# Reading a minibinder interface on tRNA(His) guanylyltransferase

The target is tRNA(His) guanylyltransferase, and the starting design is a minibinder of 92 residues.

Target sequence: MDADAFEAEQRVREYYHGLRVLPGAFVVIRVDGRGFSKLTEANFTKPFDERFSTLMVETAGVLMSELGARYGYTESDEISVLLEPASSLFGGSVEKLVSLSAGIASSTFTHAAGLPAHFDSRIWLGTSADDVADYFSWRQADATRCALNGWCYWTERKKGRSARQATKTLDGTTTAAKNELLYAHGINFNELPAWQRRGIGLWNETYQREGYDPIREAAVTVNRRRLRVERELPMKDAYRRMVLDLVSSPAPAPSPDGKPPSAAPSPRPAPSRPTPRSSGPSRPATAR

Starting design: MRIIEVLSAELWEFNIERDGERYVRFILHFSIRVGEDTYIVAHSASVPASVSPREARRFARRFFDRSYRQTIEIARRYIVGDNYRVIDHLGR

Backbone model:
């Protein structure tokens, strides 16, 4: 048997290996936690737990560093990262982009949490900064919808309702009816922490600090880079504009010491509001 | 000489609304092959929903032609350089 011919036969059966993103496209990679409704119900406070969000932020930061991302966004059990516009990572290989991003997210979260966790991955493509702004606006609107649904569901579960009863009560109800349900229980949805309703944004920023020029014997301004974690994102049109500006702006200058940007320290988790421990709805059904 | 093969084009239409105005949004996917690699790209454009169906088709045709040229130009710049030939499998 000719070993070169046998190898060639096997390689042509790797049908997707040659699939690539065309250079110059805007690329967003979204990873979604597989089975995270069960994972979070078993291990975290529902509907939201700052410890869980801290693990997601840490995972997002590692993804951004490993993949070379301009902007990251996390909400619930998902993370989206926008690759730098000129990225040639893995030659645009779809197979590598998907498999390695899922692997990095899974290993990072698993290590930090001490719990087995798996993510899937998908690629989104756009050709303009406006496309990118629409993408992140879509994900933020979804985060708001899911936050309202999650708070209503767990409010019903705290009353002793079963998962089936809570789901049936909320099925087909309006946003206004859901807000009224929460208000009847002393919860004003619009006063809940912004990160629960709007998600959390991550990007590298330049900041200034004082340094010293030993030749001139004078103070100077030194530019530094850090990974910003924004828990107070704007919403709707203001958020869209923020993303548009980030995508359209030049990348921050590298650190003067030549080190790559590091993630900003995650805030220490604060005690969460008391929440029921019952099962909750999983990720919203906006998945492809 | 390098060869760019245009393998497929798919056009999607969506009705969207932005700032109280309605639009038809076109998404155009191309796939091209260079050697053993297949490259994918998505282009987009919008036209007011108020235009006639004839005007929308004319817009879509111009959008297609512009996007095709842009795709080939990207392949020239980043993949094949200036010494190339295009083989178009789209049935044009």
């Amino acid at each position: 048997m000719d070993a070169d011919a046998f190898e060639a036969e096997q390689r042509v059966r790797e049908y997707y290996h040659g699939l690539r993103v065309l250079p110059g496209a805007f690329v967003v990679i979204r990873v979604d936690g597989r089975g995270f409704s069960k994972l979070t119900e078993a291990n975290f406070t529902k509907p939201f737990d700052e410890r869980f969000s801290t693990l997601m932020v840490e995972t997002a930061g590692v993804l951004m560093s490993e993949l070379g991302a301009r902007y990251g966004y996390t909400e619930s059990d998902e993370i989206s990262v926008l690759l730098e516009p000129a990225s040639s990572l893995f030659g645009g290989s779809v197979e590598k982009l998907v498999s390695l991003s899922a692997g990095i997210a899974s290993s990072t979260f698993t290590h930090a949490a001490g719990l087995p966790a798996h993510f899937d991955s998908r690629i989104w493509l756009g050709t303009s900064a406006d496309d990118v702004a629409d993408y992140f606006s879509w994900r933020q609107a979804d985060a708001t919808r899911c936050a309202l649904n999650g708070w209503c569901y767990w409010t019903e579960r705290k009353k002793g309702r079963s998962a089936r009863q809570a789901t049936k009560t909320l099925d087909g109800t309006t946003t206004a009816a859901k807000n009224e349900l929460l208000y009847a229980h002393g919860i004003n949805f619009n006063e809940l922490p912004a990160w629960q309703r709007r998600g959390i944004g991550l990007w590298n920023e330049t900041y200034q600090r004082e340094g010293y020029d030993p030749i001139r014997e004078a103070a100077v301004t030194v530019n530094r880079r850090r990974l910003r974690v924004e828990r107070e994102l704007p919403m709707k049109d203001a958020y869209r504009r923020m993303v548009l500006d980030l995508v359209s702006s030049p990348a921050p200058a590298p650190s003067p010491d030549g080190k790559p940007p590091s993630a900003a320290p995650s805030p220490r988790p604060a005690p969460s509001r008391p929440t029921p421990r019952s099962s909750g709805p999983s990720r919203p059904a906006t998945a492809r | 000489m390098r060869i760019i093969e245009v393998l497929s084009a798919e056009l999607w239409e969506f009705n969207i609304e932005r700032d109280g105005e309605r639009y038809v949004r076109f998404i155009l996917h191309f796939s091209i092959r260079v050697g053993e690699d297949t490259y994918i790209v998505a282009h987009s454009a919008s036209v007011p929903a108020s235009v006639s169906p004839r005007e929308a088709r004319r817009f879509a045709r111009r959008f297609f032609d512009r996007s095709y040229r842009q795709t080939i130009e990207i392949a020239r710049r980043y993949i094949v350089g200036d010494n190339y030939r295009v083989i178009d499998h789209l049935g044009r």

The binder lays its third strand alongside a target strand, with backbone hydrogen bonds from binder Thr38 and Ile40 to target Gly18, Arg20 and Leu22. Its helix rests against target Leu22 and Pro23. Salt bridges link binder Arg18, Arg25 and Asp37 to target Asp134, Asp131 and Arg20, respectively.

All structures and outcomes here come from computation, and none from experiment. Each design is made from, and compared with, the best one so far, called the parent sequence.

## Design 1: Arg18 to Lys and Ile32 to Glu

Binder Arg18, in the first strand, forms its salt bridge with target Asp134 close to the like charge of target Arg240. Binder Ile32, in the second strand, only grazes target Leu22.

The pair is predicted to impair binding severely, and no reliable bound arrangement emerges. A charge beside a hydrophobic patch may be costly, or lysine may bridge less well than arginine; this design cannot separate the two.

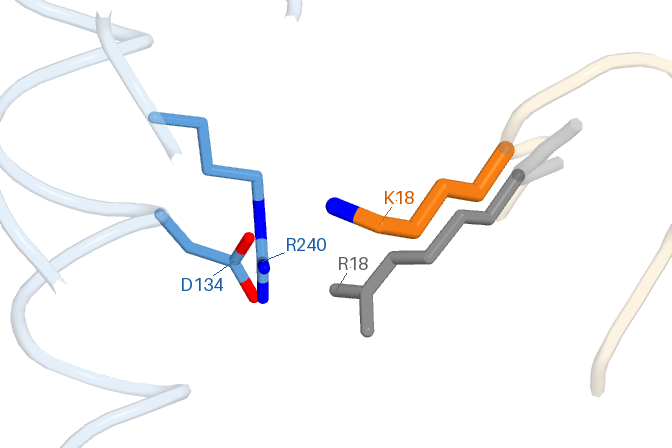
Arg18 to Lys, overlaid on the parent's pose near target Asp134 and Arg240, with the old side chain gray, the new one orange and target residues blue. These views use one predicted model apiece and draw its polar contacts as dashes; some don't hold up in repeat predictions, and the text doesn't count them.

## Design 2: His43 to Asp

Binder His43, in the third strand, lies against target Thr127.

The predicted effect is negative. Aspartate keeps the contact and even adds a hydrogen bond to Thr127, but that may not repay the loss of a ring and the cost of drawing a charge out of water.

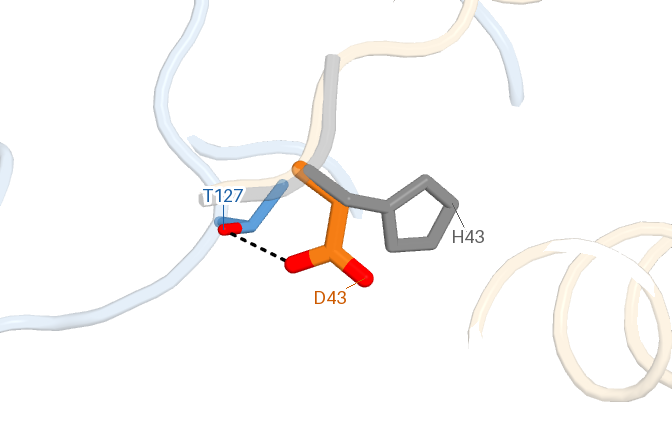
His43 to Asp beside target Thr127.

## Design 3: Thr38 to Asn and Ile40 to Lys

Both binder residues make the backbone hydrogen bonds that pair the strands. Thr38 also touches target Leu19, and Ile40 touches target Leu125.

This design comes out far behind in the prediction, with no dependable placement on the target. Threonine and isoleucine branch at the beta carbon, which favors strands. Losing both may weaken the pairing, and lysine also brings charge to a nonpolar spot.

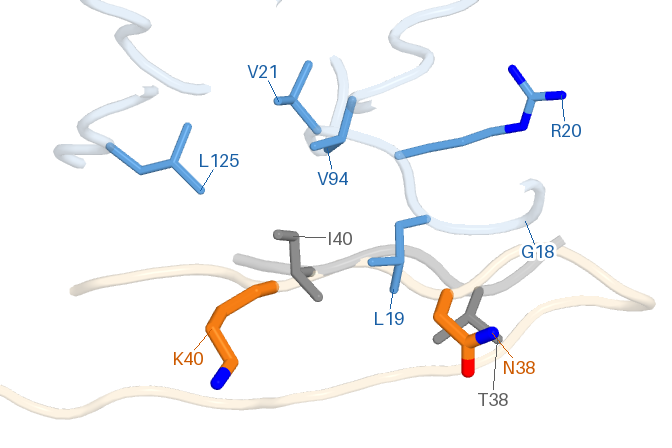
Thr38 to Asn and Ile40 to Lys among target Gly18, Leu19, Arg20, Val21, Val94 and Leu125.

## Design 4: Ile40 to Met

Here binder Ile40, which contacts target Leu125 and pairs with target Arg20 and Leu22, changes alone.

A large predicted loss follows, and the binder's position is again uncertain. Methionine is hydrophobic and similar in size, but flexible and without the beta branch, so shape or strand preference probably matters here too.

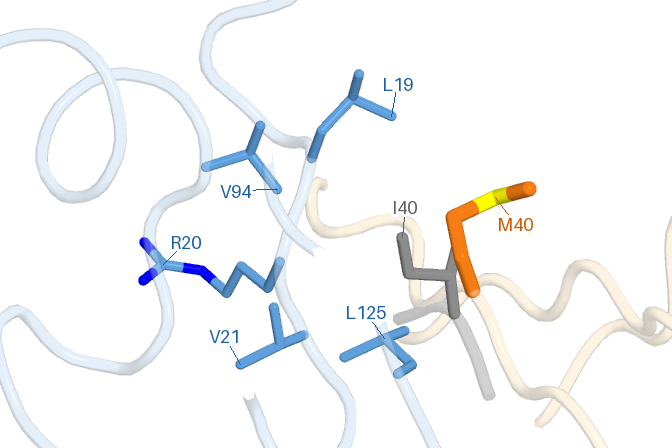
Ile40 to Met near target Leu19, Arg20, Val21, Val94 and Leu125.

## Design 5: Tyr39 to Glu

Binder Tyr39 spreads across target Arg20, Leu22 and Pro23.

The substitution is predicted to be very damaging and yields no trustworthy complex. Glutamate could in principle pair with the arginine, but it probably cannot replace a broad ring covering leucine and proline.

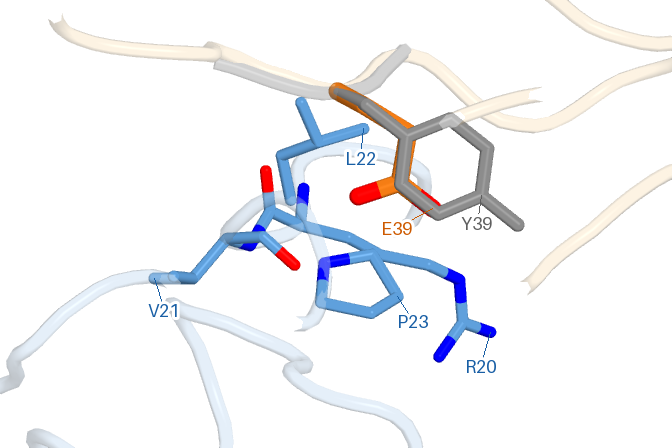
Tyr39 to Glu, overlaid on the parent's pose, with target Arg20, Val21, Leu22 and Pro23.

## Design 6: Arg69 to Ala and Ile79 to Leu

Both positions lie in the binder's helix. Arg69 has no lasting contact with the target, while Ile79 just brushes target Leu22 and Pro23.

Together they are predicted to improve binding, and this design becomes the parent sequence. Leu79 now sits against Pro23, while Ala69 stays clear of the target. The closer packing may help, as may the liking of both new residues for helices, but neither substitution is tested alone.

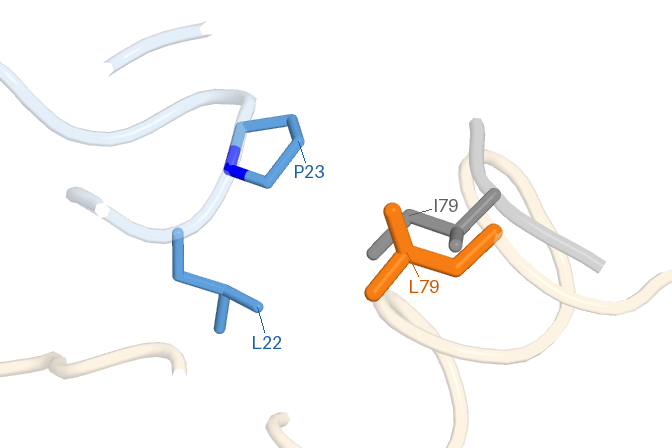
Ile79 to Leu beside target Leu22 and Pro23.

## Design 7: His43 to Gln

Binder His43, the neighbor of target Thr127, is exchanged for a neutral amide.

The predicted effect is strongly negative, and the binder finds no convincing position. Since glutamine is uncharged, charge cannot be the whole problem at this site. What it shares with aspartate is the lack of a ring, suggesting that Thr127 suits a flat aromatic partner.

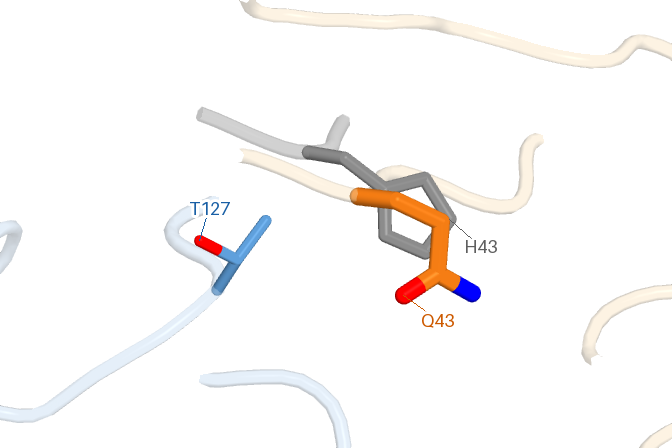
His43 to Gln next to target Thr127.

## Design 8: Ile74 to Ser

In the parent sequence, binder Ile74 reaches from the helix to target Leu22.

The result is a large predicted gain, and Ser74 is carried forward. Serine still contacts Leu22, so the contacts do not explain the gain. One possibility is that a smaller side chain lets the helix settle more comfortably.

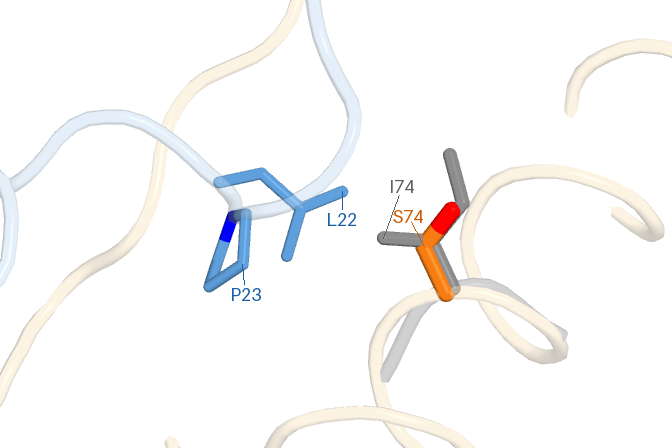
Ile74 to Ser near target Leu22 and Pro23, with the old binder overlaid on the new pose.

## Design 9: Asp19 to Asn

Binder Asp19 sits in a loop, close to the like charge of target Asp237.

The substitution is predicted to be tolerated, with little change either way, and is not kept. Asn19 only skims Asp237. Repulsion between the two acids may have been weak, perhaps because water screens it.

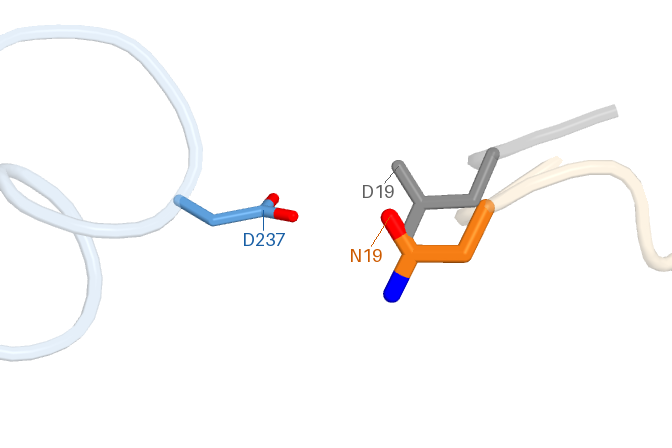
Asp19 to Asn near target Asp237.

## Design 10: Trp12 to Tyr and Phe30 to Trp

These aromatic residues, in the binder's first and second strands, make no sustained contact with the target.

The design comes out behind in the prediction. Neither new ring engages the target steadily, so the contacts offer no explanation. Altered packing within the binder is a possible cause.

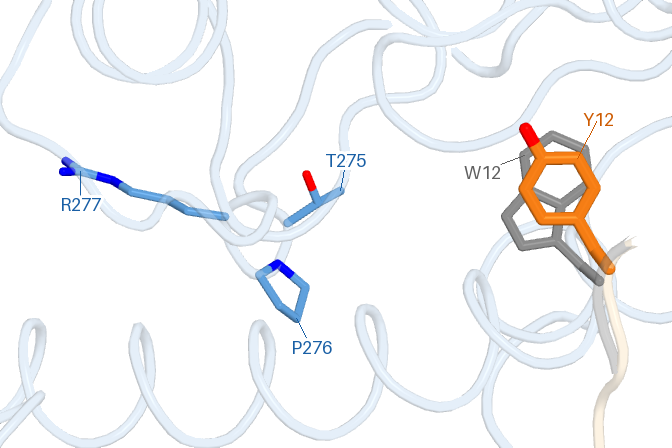
Trp12 to Tyr, shown with target Thr275, Pro276 and Arg277.

## Design 11: Leu7 to Asn and Ser8 to Thr

Both residues belong to the binder's first strand, and neither holds a contact with the target.

Predicted binding is essentially unchanged, and the parent sequence stays. The new residues also remain out of steady contact, which probably accounts for the neutral result.

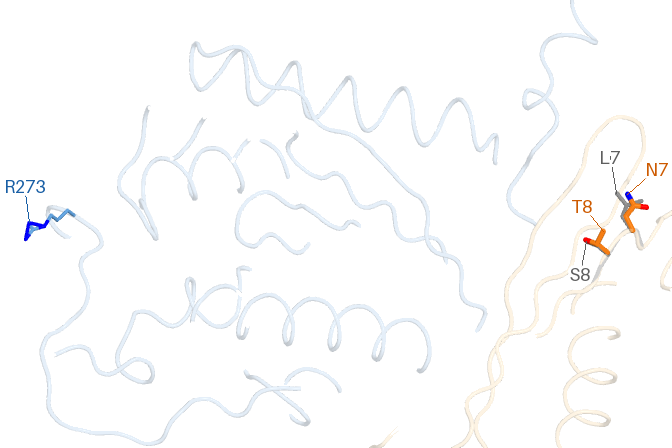
Leu7 to Asn and Ser8 to Thr, shown with target Arg273.

## Design 12: Val41 to His

Binder Val41, in the third strand, nestles against target Leu22.

Histidine is predicted to impair binding greatly. It reaches target Leu22 and Ala25, but the binder shifts. Binder Tyr39 and Leu79 leave target Pro23, binder Ile32 and Leu79 settle on target Leu22, and binder Tyr78 meets target Ala86. The ring seems too bulky for the original arrangement, and new contacts evidently need not mean a better fit.

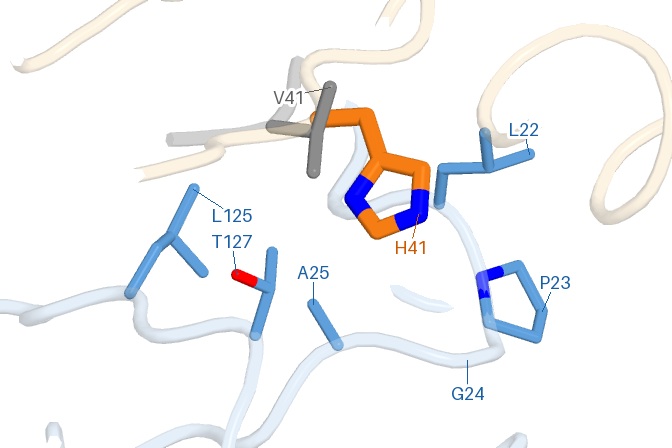
Val41 to His among target Leu22, Pro23, Gly24, Ala25, Leu125 and Thr127.

## Design 13: Ile32 to Leu and Val41 to Ile

Binder Ile32 makes glancing contact with target Leu22, and binder Val41 rests on the same residue.

The predicted loss is large. Both new side chains press on Leu22, and Ile41 also reaches target Thr127. Crowding would fit both this result and that of histidine at position 41, though Leu32 may share responsibility.

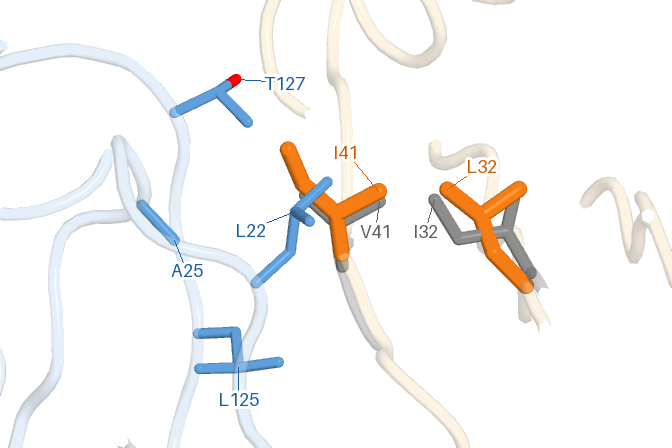
Ile32 to Leu and Val41 to Ile near target Leu22, Ala25, Leu125 and Thr127.

## Design 14: Glu36 to Ser and Ala42 to Gly

Binder Glu36 lies in a loop without a regular target partner. Binder Ala42, in the third strand, touches target Leu125.

The combination is predicted to be highly damaging. Ser36 and Gly42 merely graze target Gly18 and Thr127, respectively, and the binder moves. Its Ile40 loses the backbone hydrogen bonds to target Arg20 and Leu22, and its Tyr39 leaves target Pro23. Binder Ser44 gains a hydrogen bond to target Thr127, and binder Leu79 meets target Leu22. Flexible glycine may loosen the strand, although its effect is not isolated.

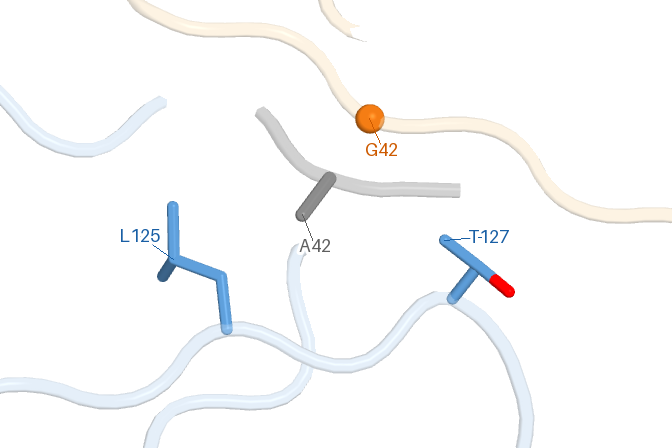
Ala42 to Gly near target Leu125 and Thr127.

## Design 15: Asp37 to Thr

Binder Asp37, early in the third strand, lies along target Arg20 and forms a salt bridge with it.

A predicted loss results. Threonine still touches Arg20 but cannot balance its charge, the likeliest reason. The bridge between binder Arg25 and target Asp131 also disappears.

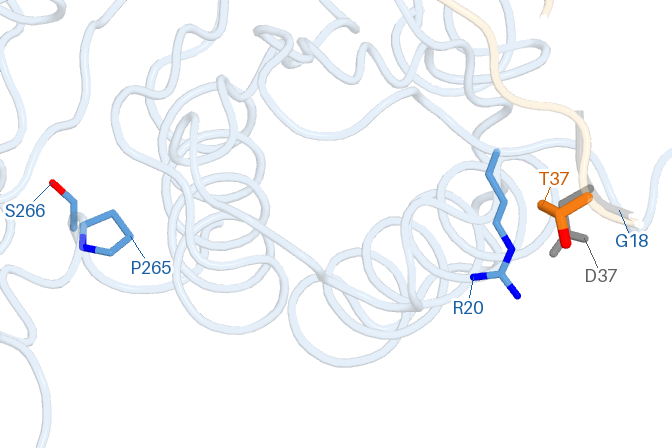
Asp37 to Thr, shown with target Gly18, Arg20, Pro265 and Ser266.

## Design 16: Ala42 to Val and His43 to Tyr

These neighbors in the binder's third strand contact target Leu125 and Thr127, respectively.

The pair is predicted to be advantageous and enters the parent sequence. Both contacts persist. Valine favors strands and offers more nonpolar surface, while tyrosine keeps a ring against Thr127; either or both could help. The bridge from binder Arg25 to target Asp131 is lost here too, so it appears dispensable.

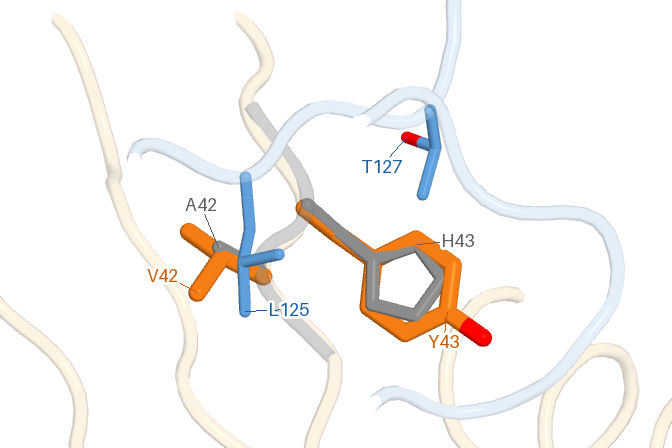
Ala42 to Val and His43 to Tyr beside target Leu125 and Thr127.

## Design 17: Thr38 to Pro

Binder Thr38 touches target Leu19 and makes backbone hydrogen bonds with target Gly18 and Arg20.

Proline comes out far behind in the prediction. It contacts Gly18 and Leu19 and keeps the bond to Arg20, but loses the one to Gly18. Proline has no backbone NH to donate and fits strands poorly, so it probably frays the pairing.

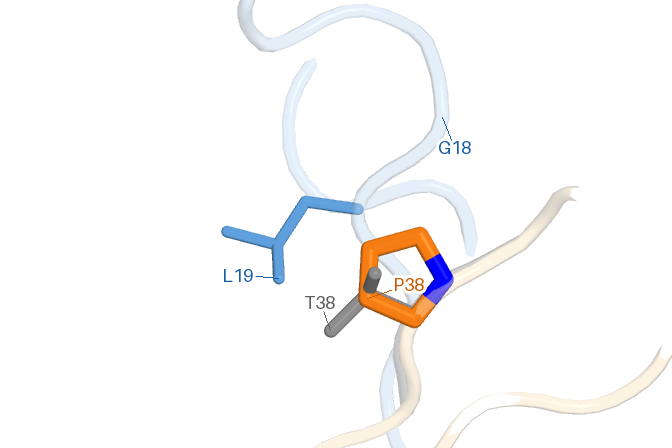
Thr38 to Pro next to target Gly18 and Leu19.

## What the target wants from a binder

The best design overall is design 16, which carries Ala42 to Val, His43 to Tyr, Arg69 to Ala, Ile74 to Ser and Ile79 to Leu. It is predicted to bind far better than the start, with a confidently modelled interface in which binder Arg25 now joins Arg18 in bridging to target Asp134.

Final design: MRIIEVLSAELWEFNIERDGERYVRFILHFSIRVGEDTYIVVYSASVPASVSPREARRFARRFFDRSYAQTIESARRYLVGDNYRVIDHLGR

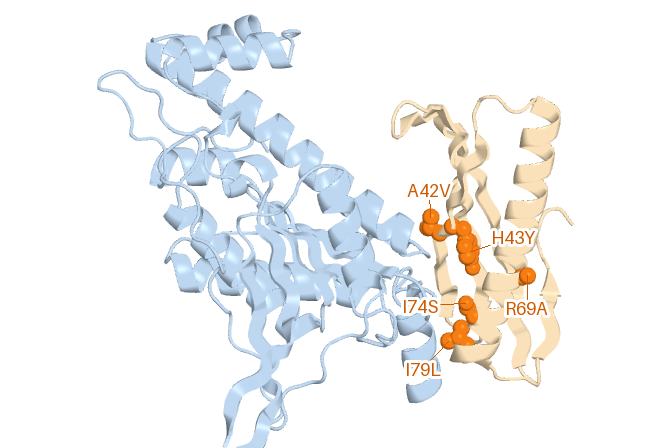
The final complex, with the target pale blue, the binder pale orange and the side chains that differ from the start as orange spheres.

Above all, the predictions favor an intact third strand in the binder, paired with target Gly18 to Leu22. Along it they prefer an acid at 37 for target Arg20, threonine at 38, and tyrosine at 39 over target Leu22 and Pro23. Next come isoleucine at 40 against target Leu19 and Leu125, and compact valine at 41 against target Leu22. Valine at 42 and tyrosine at 43, facing target Leu125 and Thr127, are favored as a pair.

In the binder's helix, the predictions favor small serine over isoleucine at 74, and leucine at 79 against target Pro23, tested only together with alanine at 69.

They disfavor proline or glycine in the pairing strand, charge at its hydrophobic contacts, extra bulk at 41, and trading the ring at 43 for an acid or amide. Even conservative substitutions can bring a large predicted loss here, so a side chain's shape deserves as much attention as its chemical class.